# A minibinder against a Streptomyces secreted protein/lipoprotein

Target, a secreted protein/lipoprotein from Streptomyces (possibly a single domain): MASSADPGAPLEAAYRKYWDEKVKAYGKASIEGTDLKKYAVAEAYTQAETEVKALKAKGLVATGKPVLAPTVTSVDTARKTPQGSLTDCTDISRWELVKQSSGQAVTLPKGRLTKYVTKVAAEKWYGHWVIVKVTPEDQAC

Starting binder: GDEDEDEELSEEEKDEIRKKLYLILKEYLENGSLSEELKTFIKKNLSKIRKLMKRSPGDEEVFYLIFEELEEAVEQ

Folding the sequences together gives this model.
């Protein structure tokens, strides 16, 4: 089966890098020393930054990492700023909040979804995709 | 059940509430208090916020952890 260029592959790669950097930031409750700004802008950046600050204020970090299953749903390069979107089935069941001081897991509500649909909007800036908005939905997958 | 209603929020309505919650969280973390506009938003939408928090997926877990503090800040 022949392999060919996939215009969505760079977008998917940027999304995976965004999560790599987000996992690093959550792992130490700080965005300092991460490349989150390379892969996230606008709401995606400010919401992650705010969440990390909240973790720090509560003395929490996250351990592990999510499992991602993204599917690119559009790439529109006819715009002055190219637009892209993808849908992910984001599995955070192995990405846990713990107390930084002890490693003790945090109790979270019953019925919480740990594997759910996430909608992602992205733009291409200077030849590189950046994540603009990440919207988790209360839809299991 | 409870009353209400329009129980299930549209994705756009959820998105609007989510954006406001991030602004509220940011202001609270920076200042230790909330503006009257944001307090009014919480009071007016408390039922919707609680529904959202019960099924808070993913990254929104931090809102759950500090929600009691936000409710107390509104009452002051």
């Amino acid at each position: 089966m022949a392999s060919s260029a996939d215009p969505g592959a760079p977008l998917e790669a940027a999304y995976r890098k965004y999560w790599d950097e987000k996992v690093k930031a959550y792992g130490k409750a700080s965005i300092e020393g991460t490349d989150l700004k390379k892969y996230a802008v606008a709401e995606a950046y400010t919401q992650a930054e705010t969440e990390v600050k909240a973790l720090k204020a509560k003395g929490l970090v996250a351990t592990g990492k999510p499992v991602l299953a993204p599917t690119v749903t559009s790439v529109d390069t006819a715009r002055k700023t190219p637009q892209g979107s993808l849908t992910d089935c984001t599995d955070i069941s192995r990405w846990e909040l713990v107390k930084q001081s002890s490693g003790q897991a945090v109790t979270l509500p019953k019925g919480r979804l740990t594997k759910y649909v996430t909608k992602v909007a992205a733009e291409k800036w200077y030849g590189h995709w950046v994540i603009v908005k990440v919207t988790p939905e209360d839809q299991a997958c | 059940g409870d009353e209400d209603e329009d129980e299930e929020l549209s994705e756009e309505e959820k998105d609007e509430i989510r954006k406001k919650l991030y602004l509220i969280l940011k202001e609270y973390l920076e200042n230790g208090s909330l503006s009257e506009e944001l307090k009014t938003f919480i009071k007016k939408n408390l039922s919707k916020i609680r529904k959202l928090m019960k099924r808070s997926p993913g990254d929104e877990e931090v809102f759950y952890l500090i929600f009691e503090e936000l409710e107390e800040a509104v009452e002051q």

Every structure and outcome here is a computed view of the interface, not a laboratory measurement.

## The binder's first helix

The first variant put phenylalanine in place of both Tyr22 and Tyr64 of the starting binder, which served as the template. Tyr22 had rested on the target's Gln47, Thr50 and Glu51, hydrogen-bonding to the last, and Tyr64 on its Pro109. The predicted change in binding was a large decrease. Phe22 lost Glu51 and Phe64 made no lasting contact, suggesting that one or both hydroxyls mattered.

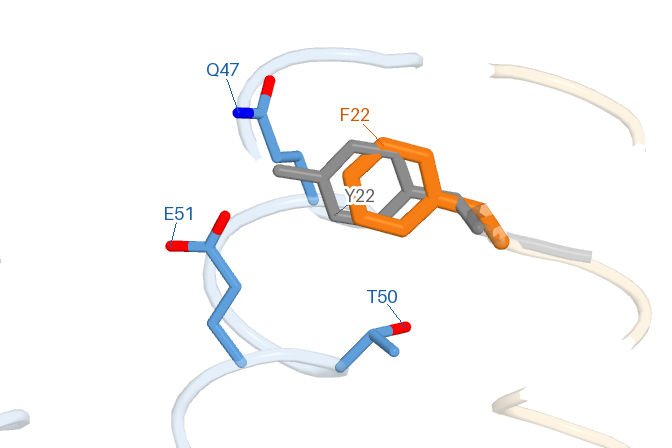
Phenylalanine in place of Tyr22 near Gln47, Thr50 and Glu51, with the old side chain gray, the new one orange and target residues blue. In every panel, a dashed line is a polar contact in that particular model; the text follows the consensus of the predictions, so the two can differ.

Next came arginine in place of Asp15, which had paired with the target's Lys133, and tyrosine in place of Arg55, which had grazed its Leu113 and Asp138. These changes disfavored binding in the prediction. Arg15 paired with the target's Glu137 instead, and the binder's Arg18 lost its contacts. Reversing the charge near that lysine may have been costly.

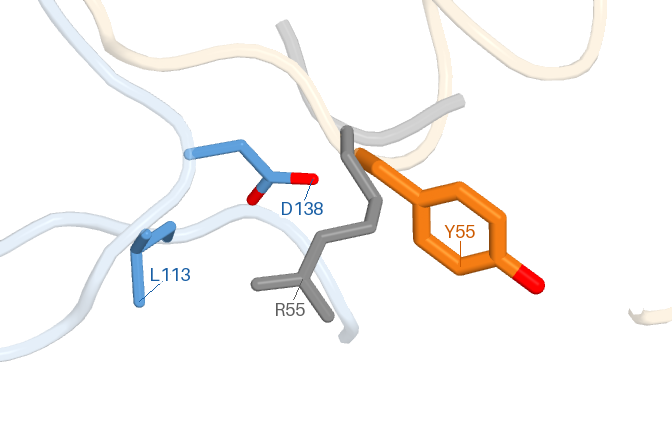
Tyrosine in place of Arg55, near the target's Leu113 and Asp138.

Serine in place of Glu11, which had lain against the target's like-charged Glu137, came with glutamate in place of Asp15, the partner of its Lys133. Predicted binding stayed put, and the template was unchanged. Ser11 lost contact, while Glu15 kept the salt bridge but neared the target's Glu43. Either acid apparently served at position 15.

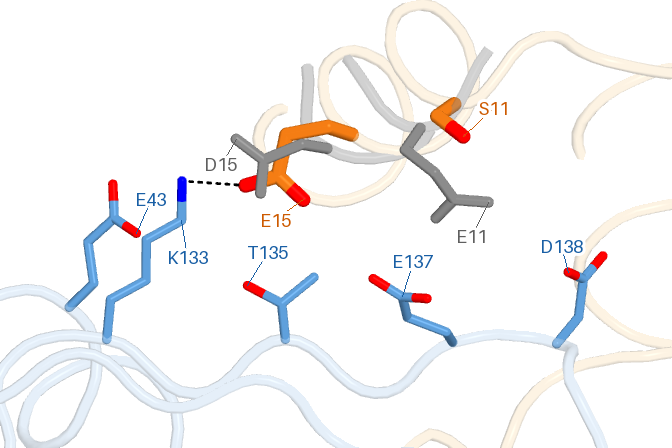
Serine in place of Glu11 and glutamate in place of Asp15, near the target's Glu43, Lys133 and Glu137.

Another variant had valine in place of Lys26 and alanine in place of both Leu29 and Glu60. Leu29 had leaned on the target's Lys53 and Ala54, while Lys26 and Glu60 had only brushed its Thr50 and Glu51, respectively. The computed result was a steep decrease in binding. No reliable arrangement of the complex emerged, so blaming the lost leucine packing remained a guess.

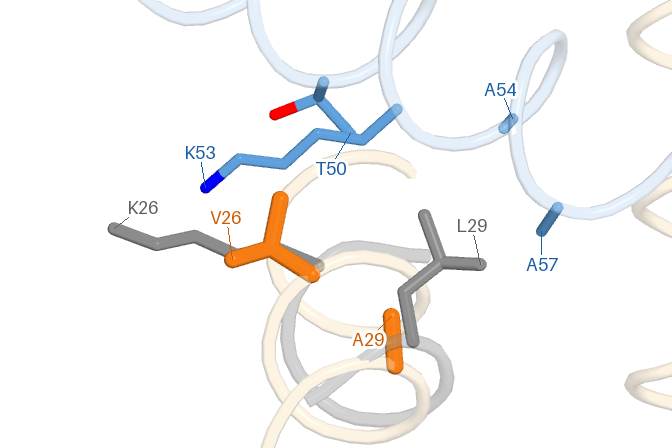
Alanine in place of Leu29 and valine in place of Lys26, laid onto the template's pose near the target's Thr50, Lys53 and Ala54.

## The third helix and its neighbors

Glutamate in place of Leu65, which had touched the target's Val106, was combined with glutamate in place of Lys54 and asparagine in place of Arg55, both previously at the fringe of the interface. Together they were predicted to disfavor binding. Asn55 met the target's Asp138, and Glu65 lay on its Leu60 and Val106, probably poor company for a charge.

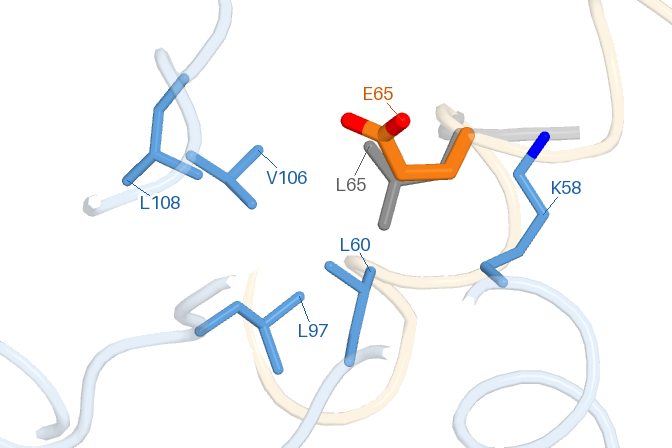
Glutamate in place of Leu65, near the target's Leu60, Val106 and Leu108.

Then came aspartate in place of Arg18 and tryptophan in place of Glu69. Arg18 had hydrogen-bonded to the target's Gln47 and Val134 backbone and rested on its Pro136; Glu69 had paired with its Lys58. Modelled binding went down sharply, and the binder could not be placed with confidence. Aspartate lacks arginine's reach and tryptophan cannot form a salt bridge, so either could have been responsible.

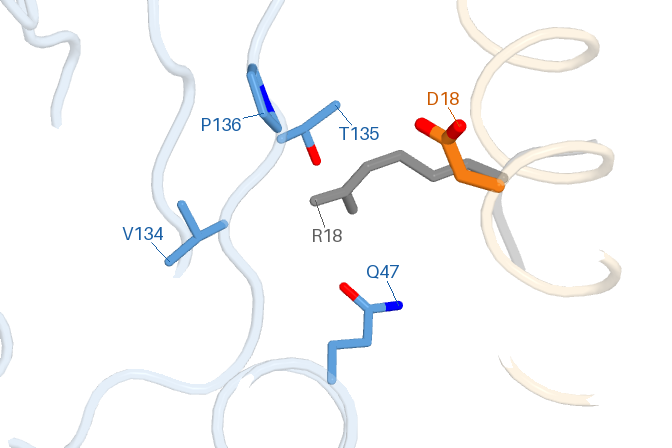
Aspartate in place of Arg18, laid onto the template's pose near the target's Gln47, Val134 and Pro136.

Alanine in place of Lys26, which had skimmed the target's Thr50, accompanied aspartate in place of Glu61, which had touched its Leu108 and formed a salt bridge with its Arg112. The predicted effect on binding was an increase, and this variant became the template. Both positions kept their contacts, and the binder's Asp59 gained a backbone hydrogen bond to the target's Tyr116. The shorter acid may have let the helix settle differently, though neither change was tested alone.

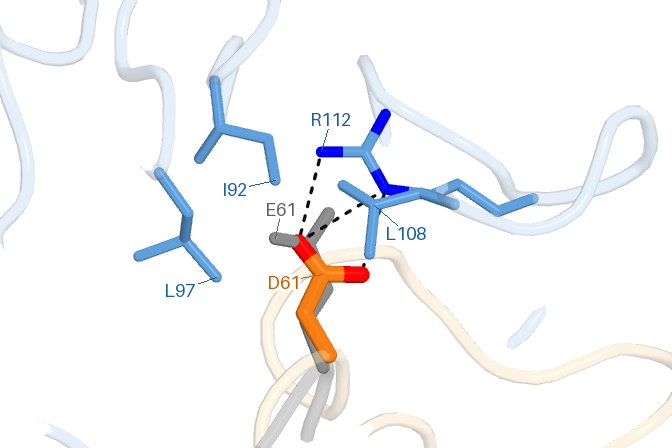
Aspartate in place of Glu61, near the target's Leu108 and Arg112.

The next variant had asparagine in place of Asp15, still paired with the target's Lys133, and alanine in place of Val62, which had sat on its Glu51 and Ala54. This combination worked against binding in the model. Asn15 lost the salt bridge, Ala62 touched only the target's Leu55, and the bond to its Tyr116 disappeared. Lost charge and lost bulk were both plausible causes.

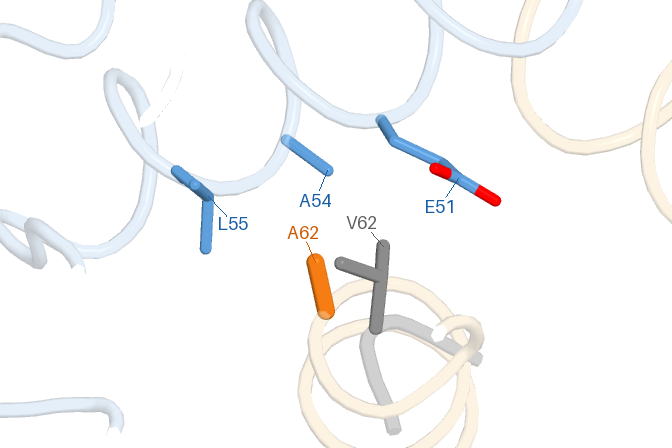
Alanine in place of Val62, near the target's Glu51, Ala54 and Leu55.

## The binder's loop and flanking helices

Leucine in place of Met53, glycine in place of Ser56 and alanine in place of Asp59 came together. Met53 had made no lasting contact, Ser56 had grazed the target's Arg112 and Leu113, and Asp59 had sat against its Tyr116 and Pro136. Predicted binding went up, and all three were carried forward. Ala59 kept its contacts, while the backbones of Gly56 and Lys54 bonded to those of the target's Leu113 and Arg112, respectively. Glycine's flexibility may have allowed this fit, and alanine spared a charge from likely burial.

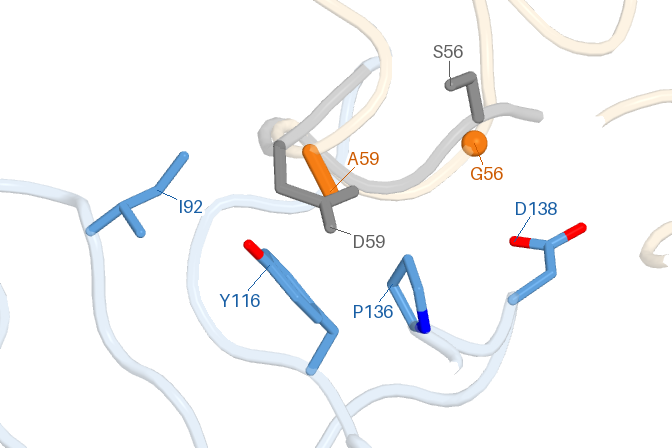
Alanine in place of Asp59 and glycine in place of Ser56, near the target's Tyr116, Pro136 and Asp138.

Next were glutamate in place of Lys19, histidine in place of Lys54 and valine in place of Leu65. Lys19 had faced the target's like-charged Lys133, Lys54 had bonded to its Arg112 backbone, and Leu65 had touched its Val106 and Leu108. The computed change in binding was an increase, making this the template. Glu19 paired with the target's Lys133, though close to its Glu43; His54 added packing on its Pro109; Val65 shifted onto its Leu60. Turning repulsion into attraction probably contributed.

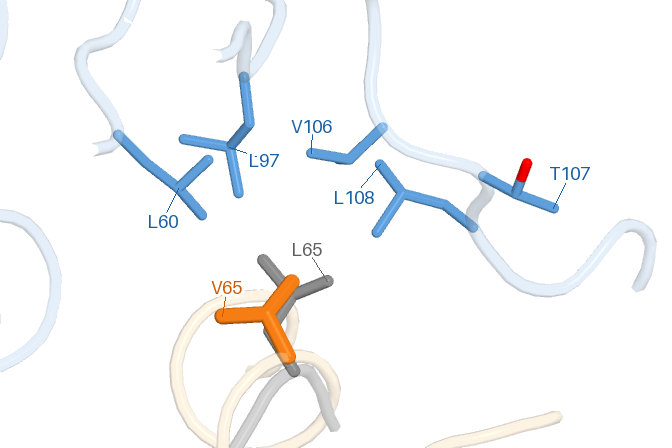
Valine in place of Leu65, near the target's Leu60, Val106 and Leu108.

Proline in place of both Glu11 and Gly56 joined phenylalanine in place of Leu29. Glu11 had neighbored the target's Glu137, Gly56 had bonded to its Leu113, and Leu29 had covered its Lys53 and Ala54. The set was predicted to strongly disfavor binding. Pro11 lost contact and Phe29 moved onto the target's Ala54 and Ala57. Pro56 kept the backbone bond, but the binder's His54 lost its contacts, perhaps because the loop stiffened.

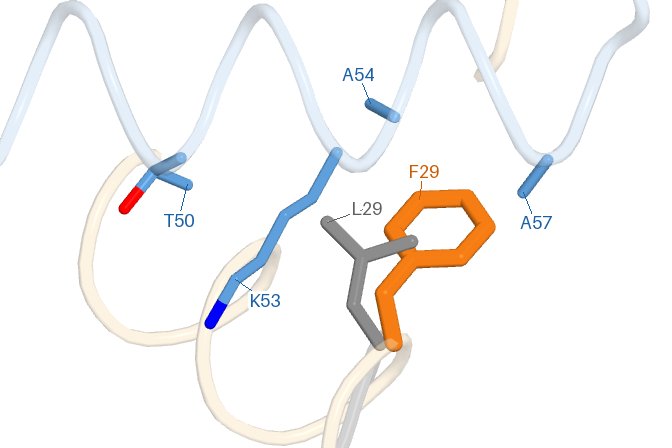
Phenylalanine in place of Leu29, near the target's Lys53, Ala54 and Ala57.

## Around the target's Gln47, Thr50 and Glu51

Glutamine in place of Tyr22, which had spanned all three of these target residues, came with phenylalanine in place of Ala26, marginally in touch with Thr50. Expected binding went down. Gln22 kept the hydrogen bond to Glu51 but left Thr50, and Phe26 added no real packing. The bond alone apparently could not stand in for tyrosine.

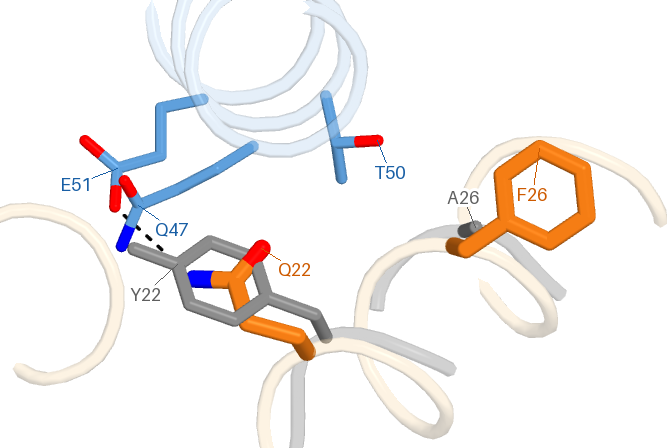
Glutamine in place of Tyr22 and phenylalanine in place of Ala26, near the target's Gln47, Thr50 and Glu51.

Alanine in place of both Tyr22 and Val65 accompanied glutamine in place of Ala59. Tyr22 had held the same patch, Val65 the target's Leu60, and Ala59 its Tyr116 and Pro136. The prediction was a large decrease in binding. Ala22 made no lasting contact, Ala65 hardly reached the surface, and Gln59 kept its backbone bond to the target's Tyr116 but no longer packed there. Thinner packing at all three sites likely added up.

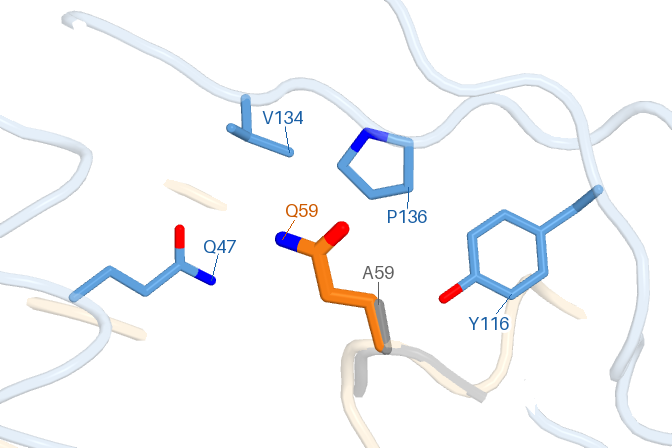
Glutamine in place of Ala59, near the target's Tyr116, Val134 and Pro136.

## Along the target's Leu108 to Tyr116

One variant combined valine in place of His54, lysine in place of Pro57 and serine in place of Asp61. His54 had engaged the target's Pro109 and Arg112, Pro57 its Tyr116 and Pro136 through Asp138, and Asp61 its Leu108 and Arg112. These changes disfavored modelled binding. Lys57 gained a salt bridge with the target's Asp138, but Val54 and Ser61 both lost their hold on its Arg112, which probably outweighed the gain.

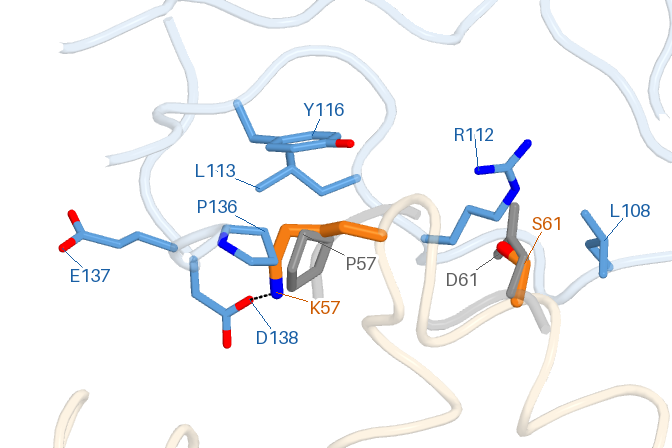
Lysine in place of Pro57 and serine in place of Asp61, near the target's Arg112, Tyr116 and Asp138.

Methionine went in place of both His54 and Asp61, the binder's two links to the target's Arg112. Predicted binding fell. Met54 preserved histidine's contacts, while Met61 packed on the target's Trp95, Leu97 and Leu108. Nonpolar contact seemingly did not repay the lost salt bridge.

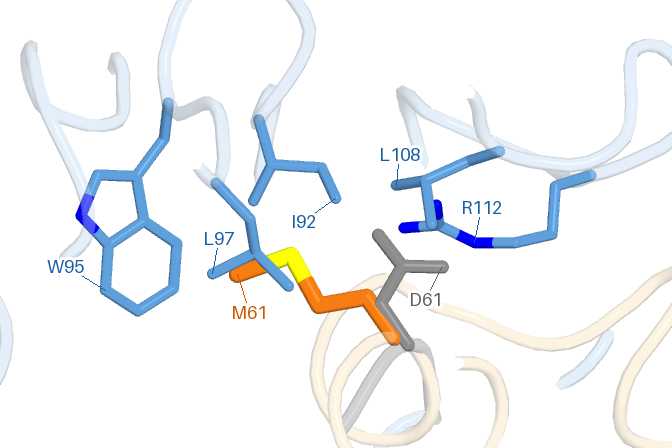
Methionine in place of Asp61, near the target's Trp95, Leu97, Leu108 and Arg112.

Valine in place of Arg18, phenylalanine in place of Gly56 and methionine in place of Tyr64 followed. Arg18 had touched the target's Pro136, Gly56 its Leu113 backbone, and Tyr64 its Leu108 and Pro109. The computed outcome was a large decrease in binding. Val18 lost contact, Phe56 traded the backbone bond for the target's Pro136, and Met64 kept only its Pro109. Any of these losses could have contributed.

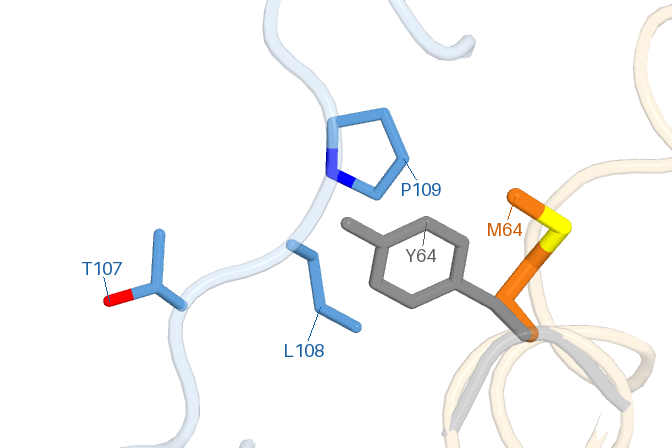
Methionine in place of Tyr64, near the target's Thr107, Leu108 and Pro109.

Tyrosine in place of both Pro57 and Gly58 came with isoleucine in place of Tyr64. Pro57 had lain across the target's Tyr116 and Pro136 through Asp138, Gly58 had bonded to its Leu113 backbone, and Tyr64 had covered its Leu108 and Pro109. In the prediction, this strongly disfavored binding. Ile64 kept its contacts, but Tyr57 retained only the target's Glu137 and Asp138, and Tyr58 and His54 came away. The rings were probably too bulky for this turn.

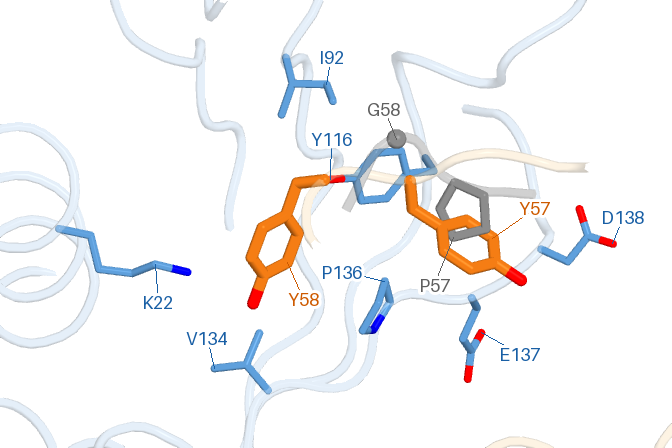
Tyrosine in place of Pro57 and Gly58, near the target's Tyr116, Pro136, Glu137 and Asp138.

## The interface as a whole

The best design carried Glu19, Ala26, Leu53, His54, Gly56, Ala59, Asp61 and Val65. It was confidently modelled and predicted to bind far better than the starting binder.

Final binder: GDEDEDEELSEEEKDEIREKLYLILAEYLENGSLSEELKTFIKKNLSKIRKLLHRGPGAEDVFYVIFEELEEAVEQ

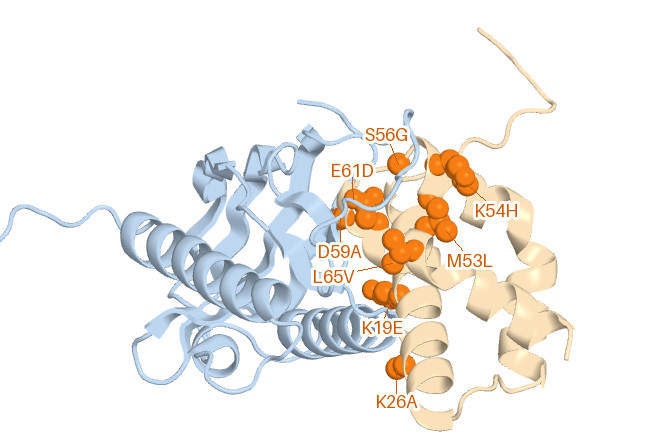
The final complex, with the target pale blue, the binder pale orange and side chains that differ from the start as orange spheres.

Because changes always came in groups, each position's role remained an inference. On the binder's first helix, the predictions favored Tyr22, with both ring and hydroxyl, against the target's Gln47, Thr50 and Glu51. They also favored acids at binder positions 15 and 19 facing the target's Lys133, Arg18 along its Pro136, and Leu29 on its Lys53 and Ala54.

Around the binder's loop, they favored His54 beside the target's Pro109 and Arg112, Gly56 and Gly58 against its Leu113 backbone, and compact Pro57 and Ala59 on its Tyr116 and Pro136. On the third helix, they favored Asp61 paired with the target's Arg112, Tyr64 over its Leu108 and Pro109, and modest nonpolar side chains at binder positions 62 and 65, on its Leu55 and Leu60.

The predictions argued against bulk at binder positions 56 to 59, a charge at 65, giving up the acids at 15 and 61, and trimming nonpolar contacts at 29, 62 or 65 to alanine.